The target was macrophage migration inhibitory factor from lamprey (Petromyzontidae), with the sequence: MPTFVIHTNVSADRVSASVHDEVTALVAKALGKPVQYVAVHVVPGQLMSFGGTKEPCALAHLSSIGKISPAENKKYSALLSEAMNTHLGIPKDRMYIAFHNQDPANVGWNGSTFA

The starting binder was an antibody Fv: VH: QVQLQQSGAELMKPGASVKISCKATGYTSTFDANEWVKQRPGHGLEWIGEIWLTVGITNYNEKFKGKATFTADTSSNTAYMQLSSLTSEDSAVYYCAREIFSAHKSDGYWGQGTSVTVSS VL: DIKMTQSPSSMYASLGERVTITCKASQDIGFGVSWFQQKPGKSPKTLIYRTNNLQDGVPSRFSGSGSGQDYSLTISSLEYEDMGIYYCLQYYMFRSTFGSGTKLEIK

Backbone model:
């Protein structure tokens, strides 16, 4: 179930197949989840600003059924911010990552929920 | 070809500290975690902990907290483990290992091992 | 912490025989397990990652399977070079645990 969604003003032509593959593997390893349940969505070319400027920036969300806690979120933030800097050139201080702990009953998949 | 080269064998006195290095050469990923593993003579493998080099995150097996300390030098792609307050229980071969991974594949590599002998 | 129960602790098998080694986790693990071979006086060698993926350079007679708590390594037709000690390893929430090892000897 883990999902990672990132919206950025970085242009689409700077998004390679390797960013999805690497972030998928990173999220699966970090959260202890099977790779086949990870979804990664990169939304490039958006009208965005951060701190009143339009230099490269991003807004991101990491959602998971469990494994979201204050201590673990610090590790996820470090890893995902580094990944976005490496792959997209987004400065780590010009992005936010929101962390969402999902109730299994509130996640639909394959015609049912994880409840 | 990825290679992990560890520092050489150490003969130590009880109560001393030792620092073991593990340098990676060849292809590496941005998100390498360097694993540290202990093997006493005639025993199996025991996980000590890990360090994620580029971000500096360390995770320890609870058994080794206070015994082992991990650091890294990202410019030389080298991980370090310091063992403090050595006793005969610390006599072992210590391995480093890394998994180089992407969604497509993951390749595991091991260092040659560093023998630490603590004599009375 | 997750305990990995590996069995058997040792075994004898004949050349060409199908060999299976198992690991059981104390709870469900999602990322899967890795398998390693260690020969006397040598570093471990990675065989399988993420349960069923063969590392480059490892013969195709090796395979892995499993899910949840139950994982296995299979050698489809034992060769003389396959003697050694085999270990499983799980990685879960930034922590790892090895199985106790299986010594494989050829009759």
């Amino acid at each position: 179930m883990p999902t990672f969604v990132i919206h950025t003003n970085v242009s689409a032509d700077r998004v390679s197949a390797s960013v999805h593959d690497e972030v998928t593997a990173l999220v699966a390893k970090a959260l202890g989840k099977p790779v086949q349940y990870v979804a990664v969505h990169v939304v490039p070319g958006q009208l965005m600003s951060f701190g009143g400027t339009k230099e490269p920036c991003a807004l991101a969300h990491l959602s998971s059924i469990g494994k979201i806690s204050p201590a673990e979120n610090k590790k996820y933030s470090a890893l995902l911010s580094e990944a976005m800097n490496t792959h997209l050139g987004i400065p780590k201080d010009r992005m936010y990552i929101a962390f969402h702990n999902q109730d299994p009953a509130n996640v639909g998949w394959n015609g049912s929920t994880f409840a | 070809q990825v290679q992990l080269q560890q520092s050489g064998a150490e003969l130590m006195k009880p109560g001393a500290s030792v620092k073991i290095s593990c340098k990676a050469t060849g292809y590496t990923s941005t998100f390498d975690a360097n694993e540290w593993v202990k093997q006493r003579p005639g025993h199996g493998l025991e996980w000590i902990g890990e360090i994620w080099l580029t971000v500096g995150i360390t995770n320890y097996n609870e058994k080794f907290k206070g015994k082992a300390t991990f650091t890294a030098d990202t410019s030389s792609n080298t991980a370090y483990m310091q063992l403090s307050s050595l006793t005969s229980e610390d006599s072992a071969v210590y391995y480093c290992a890394r998994e180089i991974f992407s969604a497509h594949k993951s390749d595991g590599y091991w260092g040659q091992g560093t023998s630490v002998t603590v004599s009375s | 912490d997750i305990k990995m129960t590996q069995s058997p602790s040792s075994m004898y098998a004949s050349l060409g025989e199908r060999v299976t080694i198992t690991c059981k986790a104390s709870q469900d693990i999602g990322f899967g397990v890795s398998w390693f071979q260690q020969k006397p006086g040598k570093s471990p060698k990675t065989l399988i990652y993420r349960t069923n993926n063969l590392q480059d350079g490892v013969p195709s007679r090796f395979s892995g399977s499993g899910s949840g708590q139950d994982y296995s390594l299979t050698i489809s037709s034992l060769e003389y070079e396959d003697m050694g000690i085999y270990y499983c390893l799980q990685y879960y929430m930034f922590r790892s645990t090895f199985g106790s090892g299986t010594k494989l000897e050829i009759k």

Binder residues carry the prefix H: (heavy chain) or L: (light chain), target residues carry none, and numbering is sequential along each chain. All structures and outcomes here were predicted rather than measured, and real binding may differ.

The site lay mainly on two helical stretches, Asp21 to Leu31 and Lys75 to Ala83, together with the loop from Gly32 to Pro34 and the loop residue Lys67. It mixed nonpolar side chains, such as Leu26 and Leu79, with charged ones. In the starting design, H:Trp52, H:Val55, H:Ile57 and L:Phe94 gathered around Leu79. Lys29 formed a salt bridge with H:Glu99 and lay against H:Trp52, H:Phe101, L:Phe31 and L:Tyr91, while the backbone of H:Ala103 hydrogen-bonded to that of Asp21. Each step was made on the best design so far, called the baseline.

In step 1, L:Y92M + L:F94H loosened the predicted grip on the target, and the baseline stood. In CDR-L3, L:Tyr92 had hydrogen-bonded to Lys67, which methionine only grazed. L:Phe94 had nestled among Ala30, Glu72, Lys75, Tyr76 and Leu79, whereas the smaller, more polar histidine merely brushed Lys67 and Glu72. Neighbouring L:Met93 also shifted, toward Ala30 and Lys75. Lost nonpolar packing was a plausible cause, though neither substitution was tested alone.

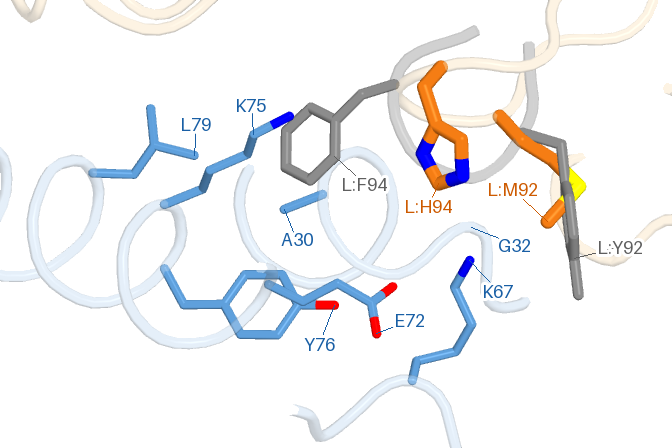
L:Y92M + L:F94H near Ala30, Lys67, Glu72, Tyr76 and Leu79, with old side chains gray, new ones orange and target residues blue. Throughout, dashed lines are the polar contacts of just the one model drawn; the text follows the consensus of the predictions, so the two can differ.

In the L:F94W variant of step 2, the modelled bond with the target was about as strong as in the baseline, so phenylalanine stayed. Tryptophan kept the contacts with Ala30, Lys75, Tyr76 and Leu79 and offered a hydrogen bond to Glu72. The position apparently had room for a larger aromatic ring without rewarding it.

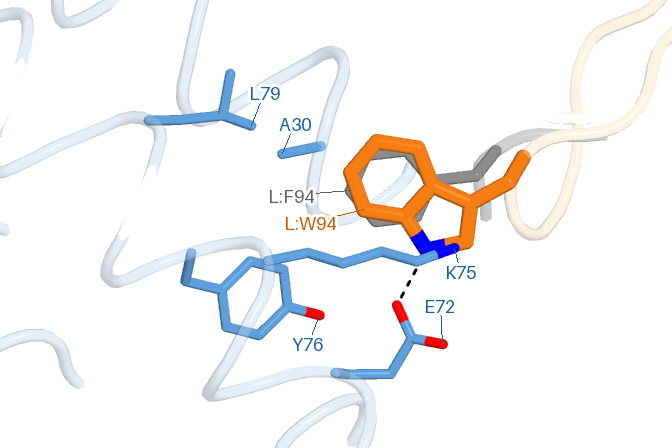
L:F94W among Ala30, Glu72, Lys75, Tyr76 and Leu79.

The prediction for step 3, L:G30S, was probably no real difference in affinity, and it was not kept. Glycine in CDR-L1 had skimmed the loop from Gly32 to Pro34, and serine settled against Pro34. Elsewhere, H:Phe31 reached Leu26 and H:Ser102 reached Asp21, but the added contacts brought no evident benefit.

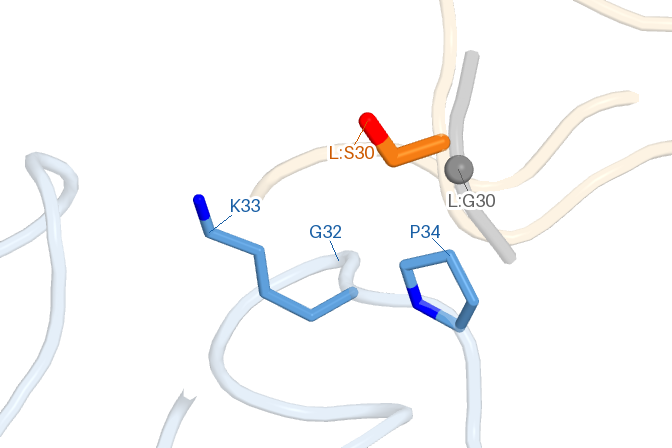
L:G30S beside Gly32, Lys33 and Pro34.

In step 4, the computed effect of L:Y91E + L:M93E on binding was neutral, leaving the baseline unchanged. L:Glu91 replaced aromatic packing against Lys29 with a salt bridge. L:Met93 had touched Leu31, Lys67 and Glu72, while L:Glu93 retained Lys67 but brought its negative charge close to Glu72. Attraction at one position may have offset repulsion at the other.

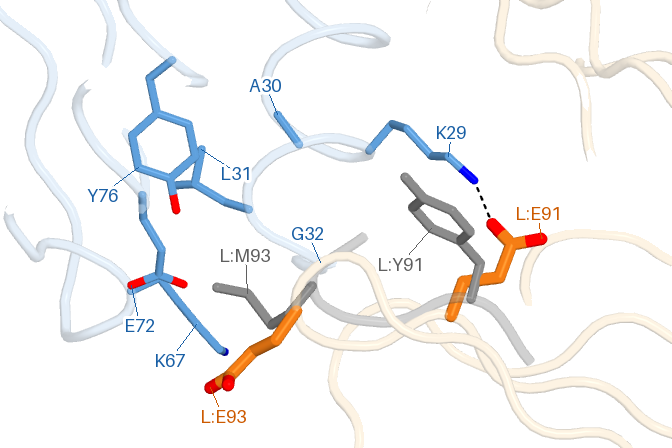
L:Y91E + L:M93E with Lys29, Leu31, Lys67 and Glu72.

With H:S102T in place in step 5, the binder was predicted to bind more tightly, and this variant became the baseline. Serine in CDR-H3 had made only glancing contact with Asp21, Glu22 and Ala25. Threonine both rested against Asp21 and hydrogen-bonded to it, and H:Ile57 gained contact with Ala78. The extra methyl group probably supplied packing surface and helped orient the hydroxyl.

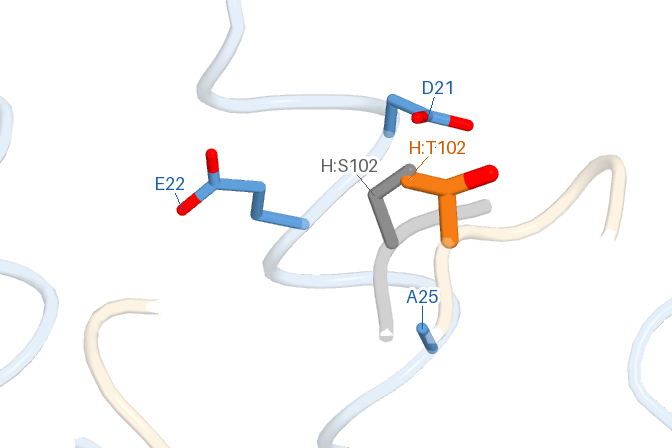
H:S102T beside Asp21, Glu22 and Ala25.

In step 6, L:F31R + L:F94Y greatly loosened the predicted grip and was discarded. L:Phe31 had covered Ala28, Lys29 and Gly32, and L:Phe94 had lain against Ala30, Lys75, Tyr76 and Leu79. The variant could not be placed reliably on the target, so its contacts were unknown. A positive charge near Lys29 or a hydroxyl in the recess around L:Phe94 might have been responsible.

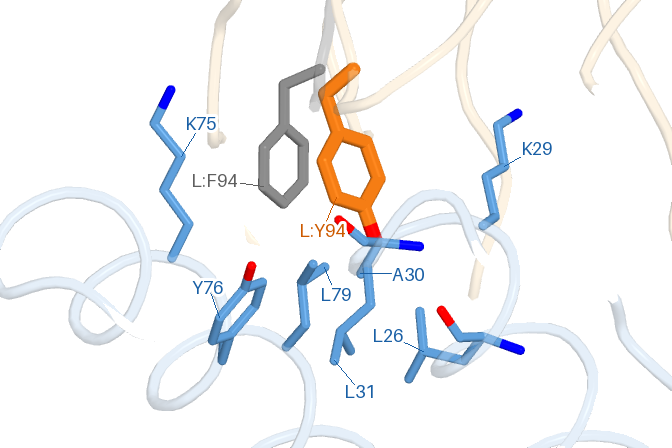
L:F94Y, with the variant superimposed on the earlier design's pose, near Ala30, Lys75, Tyr76 and Leu79.

In the H:S29K + H:F31I variant of step 7, the modelled bond was stronger than in the baseline, and both CDR-H1 substitutions were carried forward. Neither serine nor lysine at H:29 made lasting contact with the target, and isoleucine lay against Glu82 and Ala83 just as phenylalanine had. The contacts did not explain the gain or show which substitution produced it.

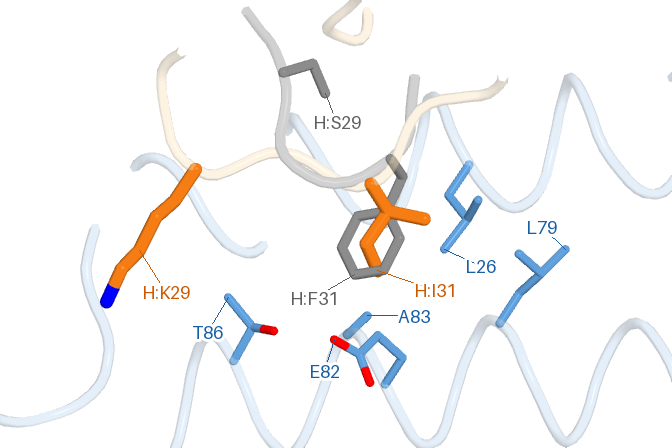
H:S29K + H:F31I with Leu26, Leu79, Glu82, Ala83 and Thr86.

For step 8, H:A103N, the prediction was a large loss in affinity, and alanine was retained. H:Ala103 had fitted against Asp21 and Thr24 while pairing its backbone with that of Asp21. Asparagine made no stable contact at all. H:Thr102 also lost its packing against Asp21, and H:Phe101 slid from Lys29 toward Asp21 and Glu22. The larger side chain seemed incompatible with the close approach of CDR-H3 to the helix.

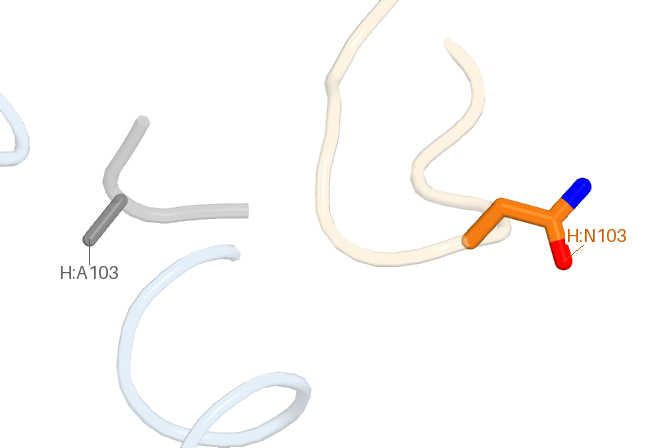
H:A103N, with the old binder superimposed on the new pose and no target residue near enough to draw.

In step 9, the computed effect of H:A103Q was negative, and the baseline again stood. Glutamine touched Thr24 and reached Val35, but gave up alanine's backbone hydrogen bond and packing with Asp21. That aspartate also lost its packing with H:Thr102 and a hydrogen bond from H:His104. Both amides thus pointed to a need for a small residue here, with glutamine's longer reach perhaps softening the loss.

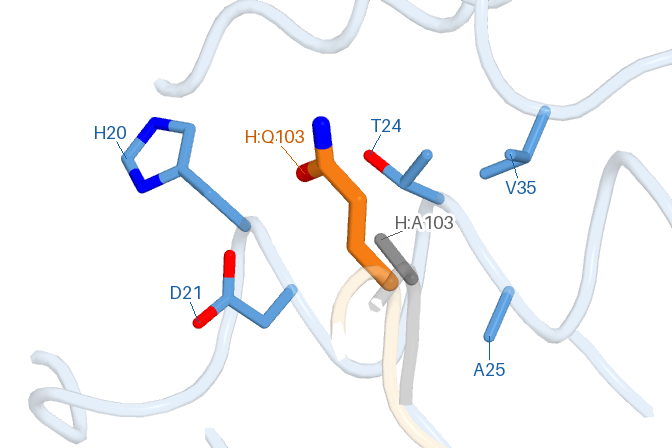
H:A103Q near His20, Asp21, Thr24, Ala25 and Val35.

Once H:V55G was introduced in step 10, the binder was expected to bind far more loosely, so valine stayed. In CDR-H2, it had leaned on Ala78 and Glu82, whereas glycine scarcely reached Ala78. The backbone hydrogen bond between H:Ala103 and Asp21 disappeared too. Removing a branched side chain and making the loop more flexible may have altered how the whole heavy chain sat.

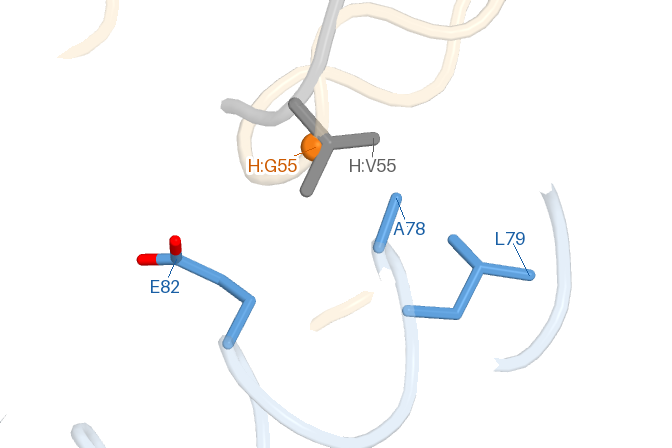
H:V55G beside Ala78, Leu79 and Glu82.

In step 11, the predicted grip of the H:T54Y + L:Y91W variant loosened, and the pair was set aside. H:Thr54 had pressed against Glu82, but tyrosine only brushed Glu82 and Lys92. L:Trp91 preserved the contact with Lys29 and added Ala30, and H:Lys29 formed a salt bridge with Glu82. These additions apparently failed to make up for a poorer fit of one or both enlarged side chains.

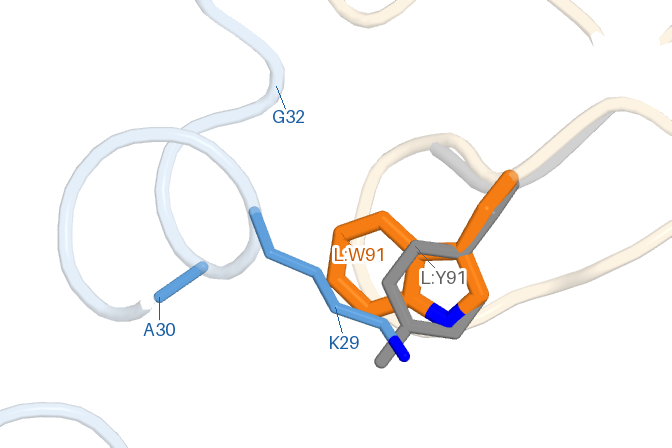
L:Y91W beside Lys29, Ala30 and Gly32.

In the L:G30A + L:M93G variant of step 12, the modelled bond was stronger, making it the new baseline. Alanine rested on Pro34, which glycine had only skimmed. At L:93, methionine's contacts with Leu31, Lys67 and Glu72 dwindled to a light touch on Lys67. L:Tyr92 lost its hydrogen bond to Lys67, while H:Ile31 gained Leu26. Similar contacts with Pro34 and Leu26 had not helped in step 3, so less bulk or more backbone freedom in CDR-L3 may have mattered, but the pair was never separated.

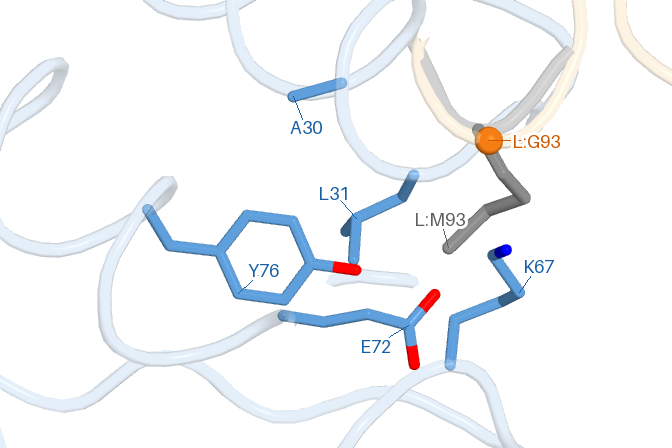
L:M93G near Ala30, Leu31, Lys67, Glu72 and Tyr76.

The prediction for step 13, H:I57V + L:G32W, was a large loss in affinity, and neither substitution was kept. H:Ile57 had spanned Lys75, Ala78 and Leu79, whereas the shorter valine hardly met Lys75 and Ala78. L:Gly32 had made no steady contact, but tryptophan lay across Ala28, Lys29, Gly32 and Lys33 and hydrogen-bonded to the target's Gly32 backbone. Meanwhile, H:Thr102 and H:Ala103 lost their packing against Asp21, and H:Ala103 its backbone hydrogen bond. The new ring may have wedged CDR-H3 away, although the loss of isoleucine could also have contributed.

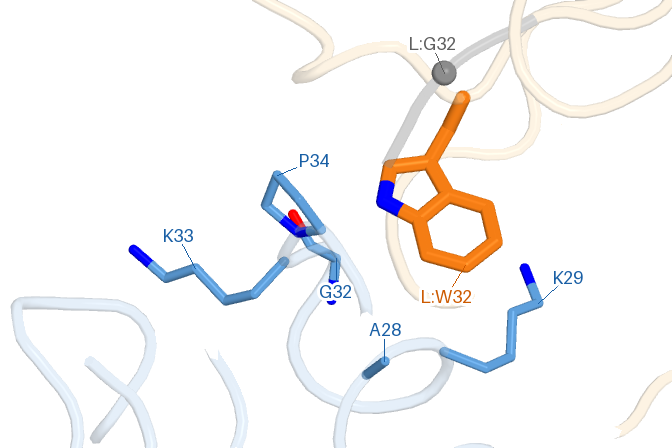
L:G32W with the target's Ala28, Lys29, Gly32, Lys33 and Pro34.

In step 14, the computed effect of H:H104N + L:G93D was negative, and the baseline was retained. Asparagine, like histidine, only grazed Asp21. Where glycine had lightly touched Lys67, aspartate formed a salt bridge, but it also lay close to Glu72. As in step 4, repulsion may have undercut an acid at L:93, though a cost from replacing histidine could not be excluded.

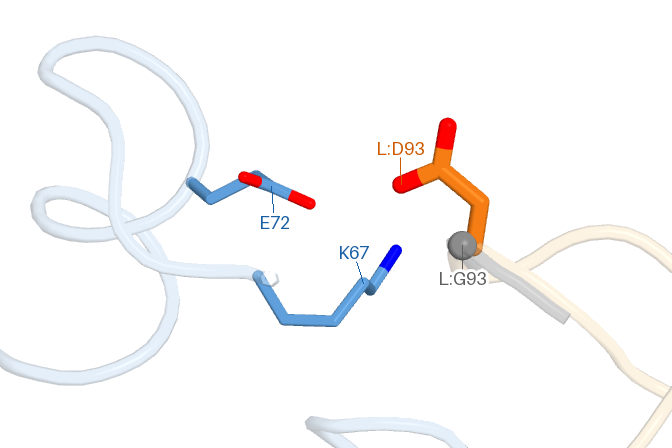
L:G93D with Lys67 and Glu72.

The best design was therefore that of step 12, carrying H:S29K + H:F31I + H:S102T + L:G30A + L:M93G. It had a confidently modelled interface and was predicted to bind far better than the start. Its sequence was: VH: QVQLQQSGAELMKPGASVKISCKATGYTKTIDANEWVKQRPGHGLEWIGEIWLTVGITNYNEKFKGKATFTADTSSNTAYMQLSSLTSEDSAVYYCAREIFTAHKSDGYWGQGTSVTVSS VL: DIKMTQSPSSMYASLGERVTITCKASQDIAFGVSWFQQKPGKSPKTLIYRTNNLQDGVPSRFSGSGSGQDYSLTISSLEYEDMGIYYCLQYYGFRSTFGSGTKLEIK

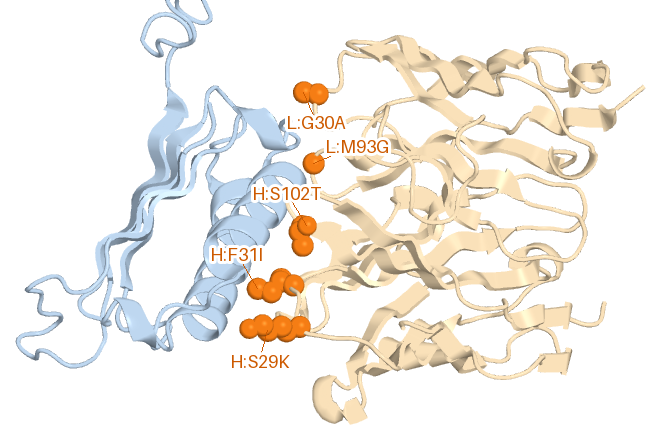
The whole final complex, with the target pale blue, the binder pale orange and side chains that differ from the start as orange spheres.

Overall, the predictions favored nonpolar cover for the two helices: H:Trp52 and H:Ile31 against Leu26, the branched H:Val55 and H:Ile57 along the stretch from Lys75 to Glu82, and phenylalanine or tryptophan at L:94 between Ala30 and Leu79. The best design kept aromatic rings around Lys29, including H:Phe101, L:Phe31 and L:Tyr91, and a hydrogen bond from H:Asn59 to Lys75. At Asp21, the predictions favored threonine at H:102 beside a small alanine at H:103, and every variant seen to lose that alanine's backbone hydrogen bond was expected to bind more weakly. Alanine at L:30 and glycine at L:93 were favored as a pair, as were lysine at H:29 and isoleucine at H:31.

The predictions argued most directly against larger amides at H:103 and glycine at H:55. On the less certain evidence of paired substitutions, they also discouraged shortening H:Ile57, adding bulk at H:54 or L:32, and placing arginine at L:31 or a more polar ring at L:94. An acid at L:93, close to Glu72, brought no predicted advantage, and new salt bridges generally appeared to count for less than preserving the fit against both helices.